Designing a minibinder against a Cloacibacterium IPExxxVDY family protein

This site poses a problem of mixed chemistry: aromatic rings lie among charged and polar groups, spread over helix, strand and loop. A binder must cover the oily parts without leaving buried polar groups unpaired. The target is an IPExxxVDY family protein from Cloacibacterium, possibly one domain of it. Every structure and outcome here is computed, and nothing about binding has been measured.

Target sequence: MLKNKKIFLDLEDDEPMDIGLLRLAKKLPDHEIFFEINKINPFQFVRTDDLKIKQFCFTKFEGYHKETKNCYSIVSNKSAPLRKKTDNELFAQTEEIKFLMPKNKDVDYIIYAKDSFKDFSLILLPENIMFQIQDFSLQPNSELYKLINYYE

Starting binder, 64 residues: GAEVRVKKEDGLYRIYIQMERMILGFIVTDEEAEAFLAFLGRFEDPEIREAYERLKKALEEARQ

Backbone model:
Amino acid sequence: MLKNKKIFLDLEDDEPMDIGLLRLAKKLPDHEIFFEINKINPFQFVRTDDLKIKQFCFTKFEGYHKETKNCYSIVSNKSAPLRKKTDNELFAQTEEIKFLMPKNKDVDYIIYAKDSFKDFSLILLPENIMFQIQDFSLQPNSELYKLINYYE
Amino acid sequence: GAEVRVKKEDGLYRIYIQMERMILGFIVTDEEAEAFLAFLGRFEDPEIREAYERLKKALEEARQ
């Protein structure tokens, strides 16, 4: 039993990741949303390089909280659309979209903090634009978990 | 005051604006940059108005 317990502990070294789910209360472009977020926070989210899965690009903003040394990322759940080419022009306008969390397509943005203290309450959100952050436990076997750990 | 930097890379505009109490940073298409500029133009705050004028000028120069 004790030998098996050590083996089980090694398998449990991959702990679930706490992330935040953001939903907009009204449709606004990124520049208005992040202007309002930055206006009320002591730290600033700035657009950085997109999060990429194969050919799909997801807009990403990063913010650094000086006091706690936390680096937060806010990334779009929905990719920019890709235009599919076909041999038939009737299908040339077909668009392909990917979701980071396809079971949660109502989520607009995902918040995470790799290798940092995971306290999303430090991020103030404008309540007239978006709902409260929903805490979510992201499992180690999910594609998004692997992407965040390998991409960071 | 407001500092504004614009760099055109790979058909996109990298915009960085630093004001006393706010930093704004975006990587955008030309159309998105115009929407952002129009948004800033709606504010009366003198520092935001300065950012608006500097961004407008910087975007015109980057399009050259």
């Amino acid at each position: 039993m004790l030998k098996n317990k050590k083996i089980f502990l090694d398998l449990e070294d991959d702990e679930p990741m706490d992330i935040g789910l953001l939903r907009l209360a009204k449709k606004l472009p990124d520049h208005e949303i992040f202007f309002e977020i930055n206006k009320i926070n002591p730290f600033q989210f700035v657009r950085t390089d997109d999060l990429k899965i194969k050919q799909f690009c997801f807009t990403k903003f990063e913010g650094y909280h000086k006091e706690t040394k936390n680096c937060y990322s806010i990334v779009s759940n929905k990719s920019a659309p890709l235009r599919k080419k076909t041999d038939n022009e009737l299908f040339a306008q077909t668009e392909e979209i990917k979701f980071l969390m396809p079971k949660n397509k109502d989520v607009d943005y995902i918040i995470y903090a790799k290798d940092s203290f995971k306290d999303f309450s430090l991020i103030l959100l404008p309540e007239n634009i978006m709902f409260q952050i929903q805490d979510f436990s992201l499992q180690p076997n999910s594609e998004l978990y692997k992407l965040i750990n390998y991409y960071e | 005051g407001a500092e504004v930097r614009v760099k055109k890379e790979d058909g996109l505009y990298r915009i960085y604006i630093q004001m006393e109490r706010m930093i704004l940073g975006f990587i955008v298409t030309d159309e998105e940059a115009e929407a952002f500029l129009a948004f800033l133009g709606r504010f009366e705050d003198p520092e935001i108005r300065e950012a608006y004028e500097r961004l407008k000028k910087a975007l015109e120069e980057a399009r050259q």

All mutations are in the binder. Each variant is made from and compared with the running best, initially the starting design.

Would Phe26Leu with Phe39Met disrupt binding to the target?

Result: Yes, severe disruption is predicted, with no reliable pose. Binder Phe26, on the third strand, packs against target His31 and Phe61, while Phe39, on the first helix, covers target His31, Glu32 and Phe35. Both replacements stay hydrophobic, so the flat rings may matter, though their effects cannot be separated.

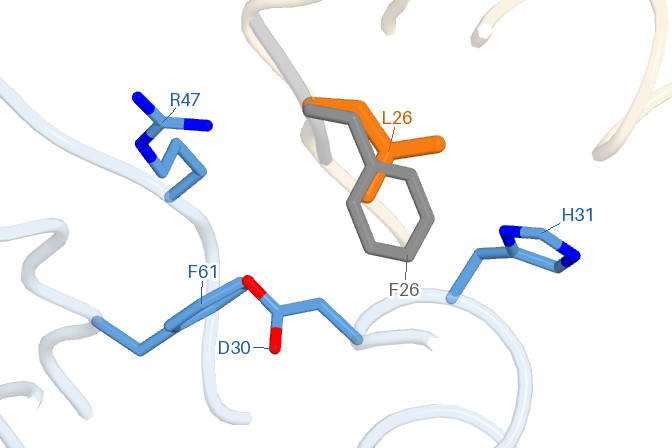
Phe26Leu overlaid on the earlier pose near target His31 and Phe61, with the old side chain gray, the new one orange and target residues blue. Here and below, any dashes link polar atoms that lie close in one sampled model; the discussion ignores those that don't recur across predictions.

Are Arg14Thr, Met22Ser, Gly25Trp and Phe36Ser together likely to make the binder stickier?

Result: No, likely far less sticky, with no dependable placement. The mutations remove a salt bridge to target Asp49, shrink side chains touching target Phe35, Lys39 and His31, and add bulk where the binder's backbone hydrogen-bonds to target Arg47. Any of these could contribute.

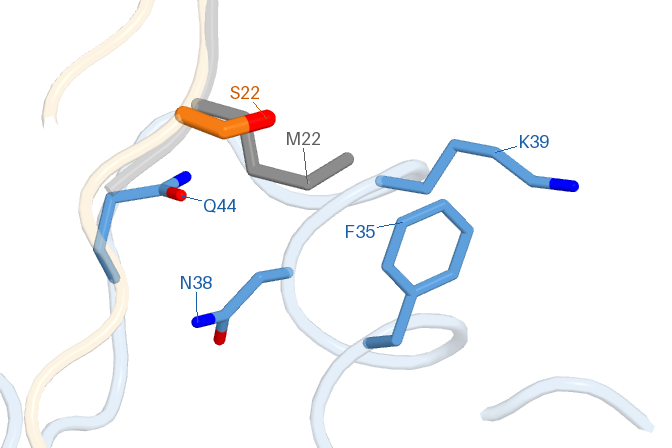
Met22Ser overlaid on the earlier pose near target Phe35 and Lys39.

Is Arg21Tyr harmful or helpful?

Result: Very harmful, the prediction suggests. This binder loop residue only grazes target Gln44, so its contacts do not explain why the pose becomes uncertain.

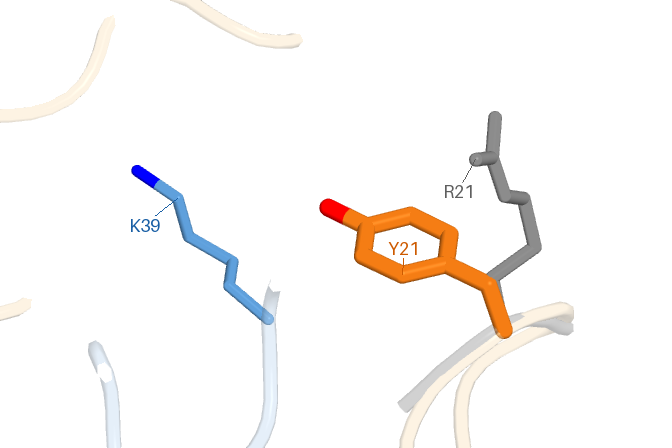
Arg21Tyr beside target Lys39.

Is the Met22Leu variant predicted to bind more strongly?

Result: Yes, it appears to, and it becomes the running best. In the binder's loop, leucine keeps methionine's packing on target Phe35 and Lys39 and adds Asn38. Its compact, branched shape probably fits this stretch of target helix more snugly.

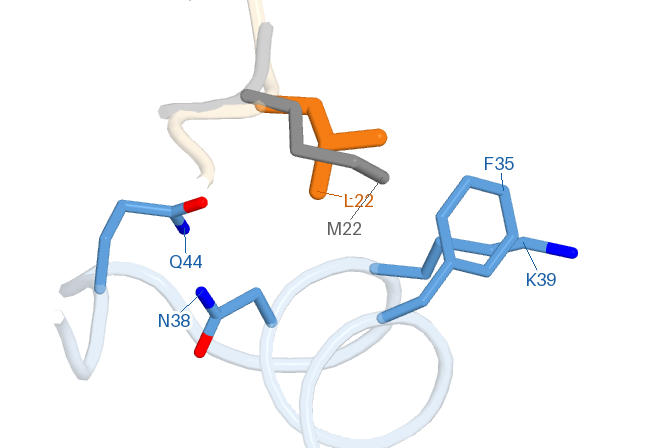
Met22Leu among target Phe35, Asn38 and Lys39.

Would Phe36Trp disrupt binding?

Result: Yes, badly, according to the model, which finds no convincing pose. Phe36 rests against target His31 from the binder's first helix, and tryptophan's double ring may be too large there.

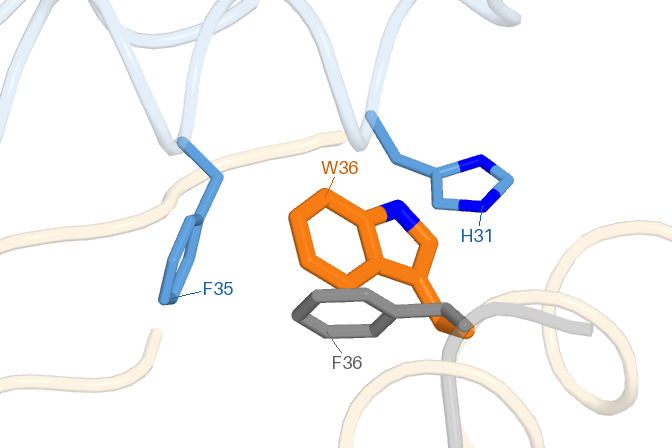
Phe36Trp near target His31 and Phe35.

Is Leu22Gln with Phe39His likely to make the binder stickier?

Result: No, likely much less sticky, and its position is unresolved. Both original side chains pack on target Phe35. Making them polar plausibly leaves that ring with a poorer hydrophobic cover.

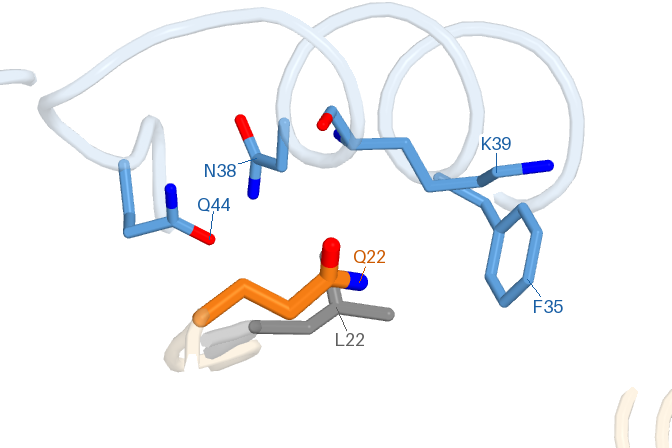
Leu22Gln overlaid on the earlier pose near target Phe35, Asn38 and Lys39.

Is the combination of Leu22Tyr, Leu24Phe, Phe36Arg and Phe43Gln harmful or helpful?

Result: Very harmful, apparently, with no trustworthy pose predicted. Binder positions 22, 24 and 43 all touch target Phe35, and here two grow while one turns polar. Arginine also brings charge beside target His31. No single cause stands out.

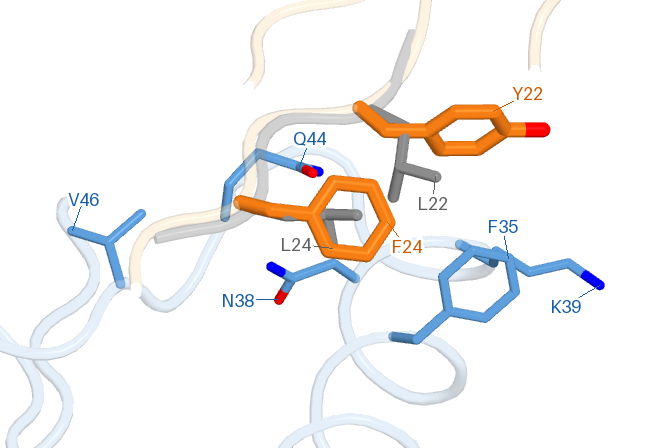
Leu22Tyr and Leu24Phe overlaid on the earlier pose near target Phe35, Asn38 and Lys39.

Is the variant with Ile23Leu, Phe26Trp, Ala35Ile and Phe39Asn predicted to bind more strongly?

Result: No, it appears to bind far more weakly, without a settled pose. Binder Ile23 packs on target Gln44, and Ala35 just brushes target His31. Enlarging binder residues 26 and 35 could crowd that histidine, while asparagine gives up the ring at 39.

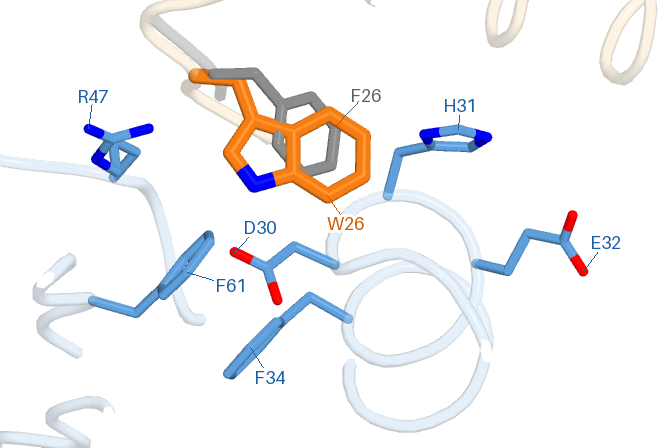
Phe26Trp overlaid on the earlier pose near target His31 and Phe61.

Would Phe39His alone disrupt binding?

Result: Yes, the predicted loss is large, and no firm pose remains. Histidine is aromatic but smaller and more polar, so packing across target His31, Glu32 and Phe35 seems to need more than just a ring. This mutation could by itself account for the earlier result with Leu22Gln.

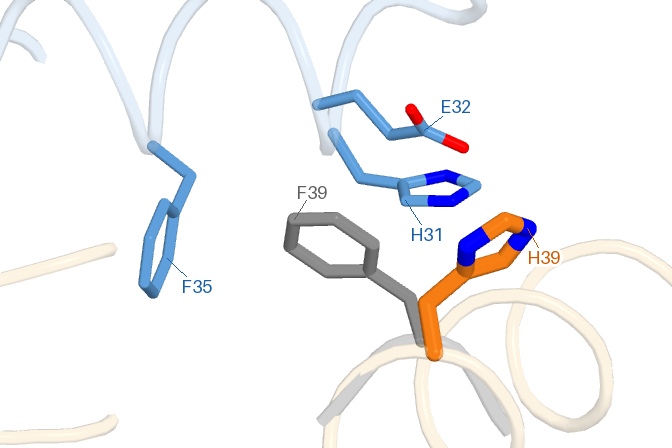
Phe39His overlaid on the earlier pose near target His31, Glu32 and Phe35.

Are Phe26Met, Ile27Ser, Phe39Met and Phe43Tyr together likely to make the binder stickier?

Result: No, likely far less sticky, with the docking uncertain. The rings flanking target His31 go, the side chain packing on target Arg47 shrinks, and a hydroxyl arrives near target Phe35. Lost hydrophobic surface is one possible explanation.

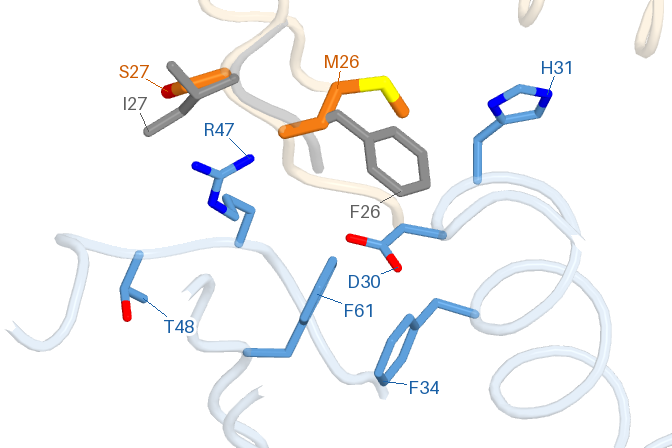
Phe26Met and Ile27Ser overlaid on the earlier pose near target His31, Arg47 and Phe61.

Is Leu22Arg with Phe39Ser harmful or helpful?

Result: Very harmful in the prediction, which yields no credible pose. Arginine puts a positive charge near target Lys39, and serine is probably too small to cover target Phe35. Either might suffice.

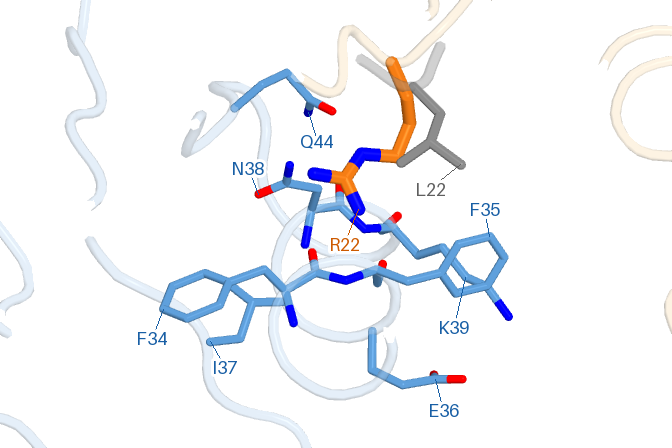
Leu22Arg overlaid on the earlier pose near target Phe35, Asn38 and Lys39.

Is the variant with Leu22Ile, Leu24Met, Ile27Leu and Arg42Lys predicted to bind more strongly?

Result: No, it appears much weaker and cannot be placed reliably. Each swap keeps its chemical class, and binder Arg42 has only slight contact with target Glu32 in the running best. Exact shape against target Phe35 or Arg47 may therefore matter.

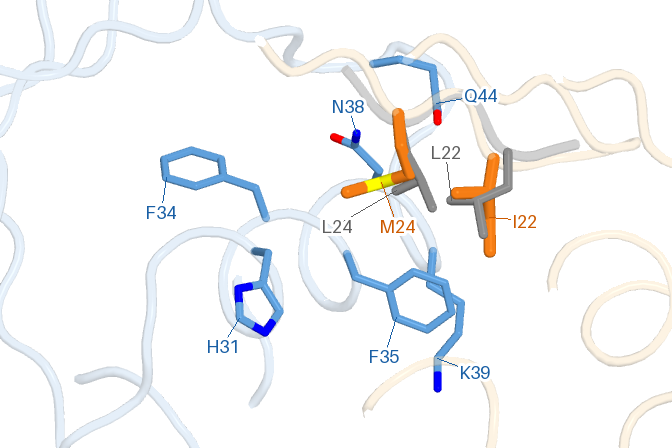
Leu22Ile and Leu24Met near target Phe35, Asn38 and Lys39.

Would Arg14Leu disrupt binding?

Result: Yes, binding is predicted to weaken, though less drastically. In the running best, this arginine on the binder's second strand only skims target Asp49, and leucine makes no lasting contact. Even a loose attraction between opposite charges may be useful.

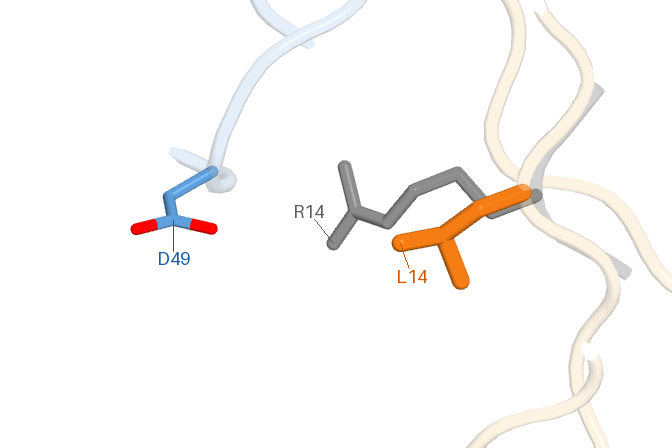
Arg14Leu near target Asp49.

Is Ile23Thr with Phe36Leu likely to make the binder stickier?

Result: Yes, likely stickier, and both mutations enter the running best. Threonine keeps the backbone hydrogen bonds to target Asn38 and Gln44 and the packing on Gln44. Leucine still touches target His31. With the same partners, the gain is unexplained, although threonine may suit its polar neighbors or leucine may ease crowding.

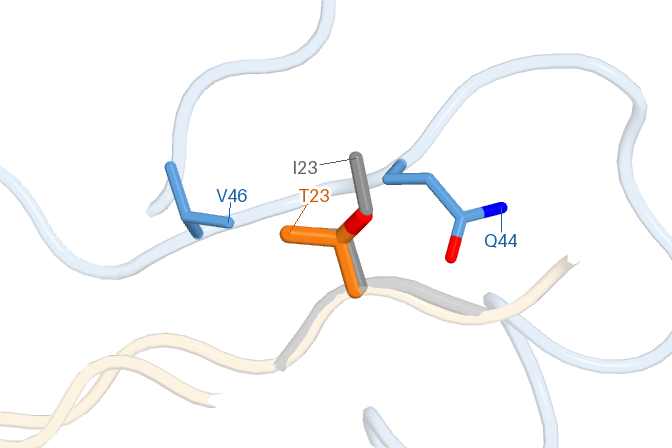
Ile23Thr beside target Gln44 and Val46.

Is Thr23Ser with Gly25Tyr harmful or helpful?

Result: Very harmful, the model indicates. Serine retains threonine's contacts, and tyrosine keeps the backbone bond to target Arg47 while adding packing on Val46 and Arg47. However, binder Ile48 loses touch with target Phe35. The added bulk may shift the binder, though serine could also contribute.

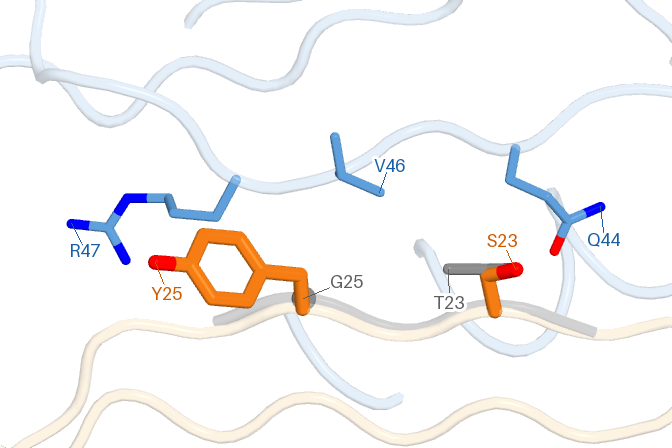
Thr23Ser and Gly25Tyr near target Gln44, Val46 and Arg47.

Is the Val28Lys variant predicted to bind more strongly?

Result: No, it appears far weaker, with no well-defined pose. Val28, on the binder's third strand, has no steady target contact to lose, so the interface offers no clear explanation.

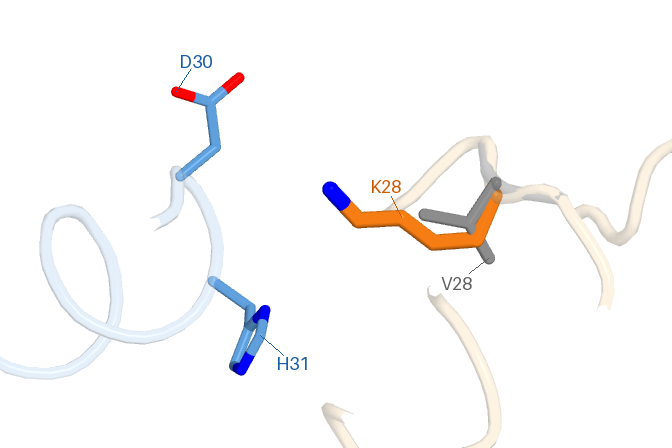
Val28Lys overlaid on the earlier pose near target Asp30 and His31.

Would Leu22Phe disrupt binding?

Result: Yes, a large loss is predicted. Phenylalanine touches the same target residues as leucine: Phe35, Asn38 and Lys39. The contacts do not reveal the cause, but a rigid, larger ring may fit less well.

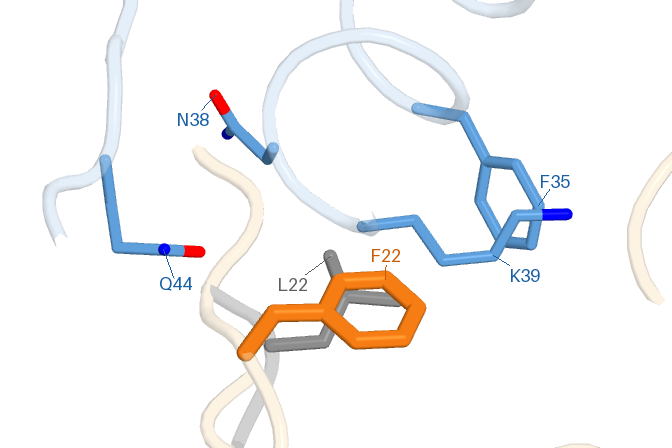
Leu22Phe among target Phe35, Asn38 and Lys39.

Are Lys8Arg, Glu20Ser, Val28Lys and Phe43His together likely to make the binder stickier?

Result: Yes, likely stickier, and all four join the running best. Binder Lys28 now forms a salt bridge with target Asp30 and both hydrogen-bonds to and packs on target His31. Binder Phe26 gains contact with Asp30, and His43 preserves the packing on target Phe35. Binder positions 8 and 20 make no steady contact before or after. Since Val28Lys alone fares so poorly, its new contacts seem to depend on at least one companion mutation.

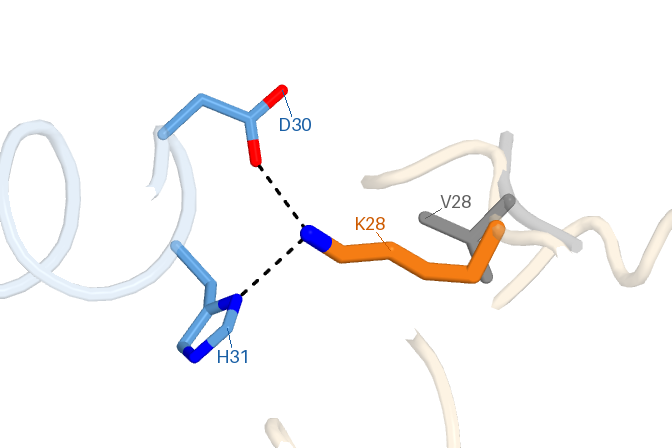
Val28Lys beside target Asp30 and His31.

This variant is the overall best, with a confidently modelled interface and far better predicted binding than the start. It carries Lys8Arg, Glu20Ser, Met22Leu, Ile23Thr, Val28Lys, Phe36Leu and Phe43His.

Final binder: GAEVRVKREDGLYRIYIQMSRLTLGFIKTDEEAEALLAFLGRHEDPEIREAYERLKKALEEARQ

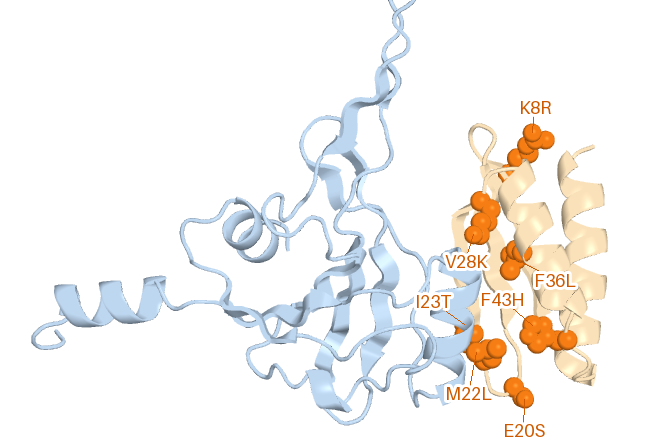
The final complex, with the target pale blue, the binder pale orange and side chains that differ from the start as orange spheres.

The predictions favor a closely fitted, mostly hydrophobic cover over target Phe35 and His31. Binder Leu22, Leu24, Phe39, His43 and Ile48 surround Phe35, while Phe26, Leu36 and Phe39 meet His31. The clearest preferences are for leucine over methionine or phenylalanine at binder position 22, and for phenylalanine over histidine at 39.

They also favor a binder strand held by backbone hydrogen bonds, from Thr23 to target Asn38 and Gln44 and from Gly25 to target Arg47, on which binder Ile27 packs. Around this, positive side chains face target acids: Arg42 pairs with Glu32, Arg14 is worth keeping near Asp49, and Lys28 pairs with Asp30, though it is favored only alongside its companion mutations.

The predictions argue against tyrosine at binder position 21, tryptophan at 36 and, less directly, bulk at 25 or replacing Phe26. Fit appears to count for more here than extra size or extra contacts.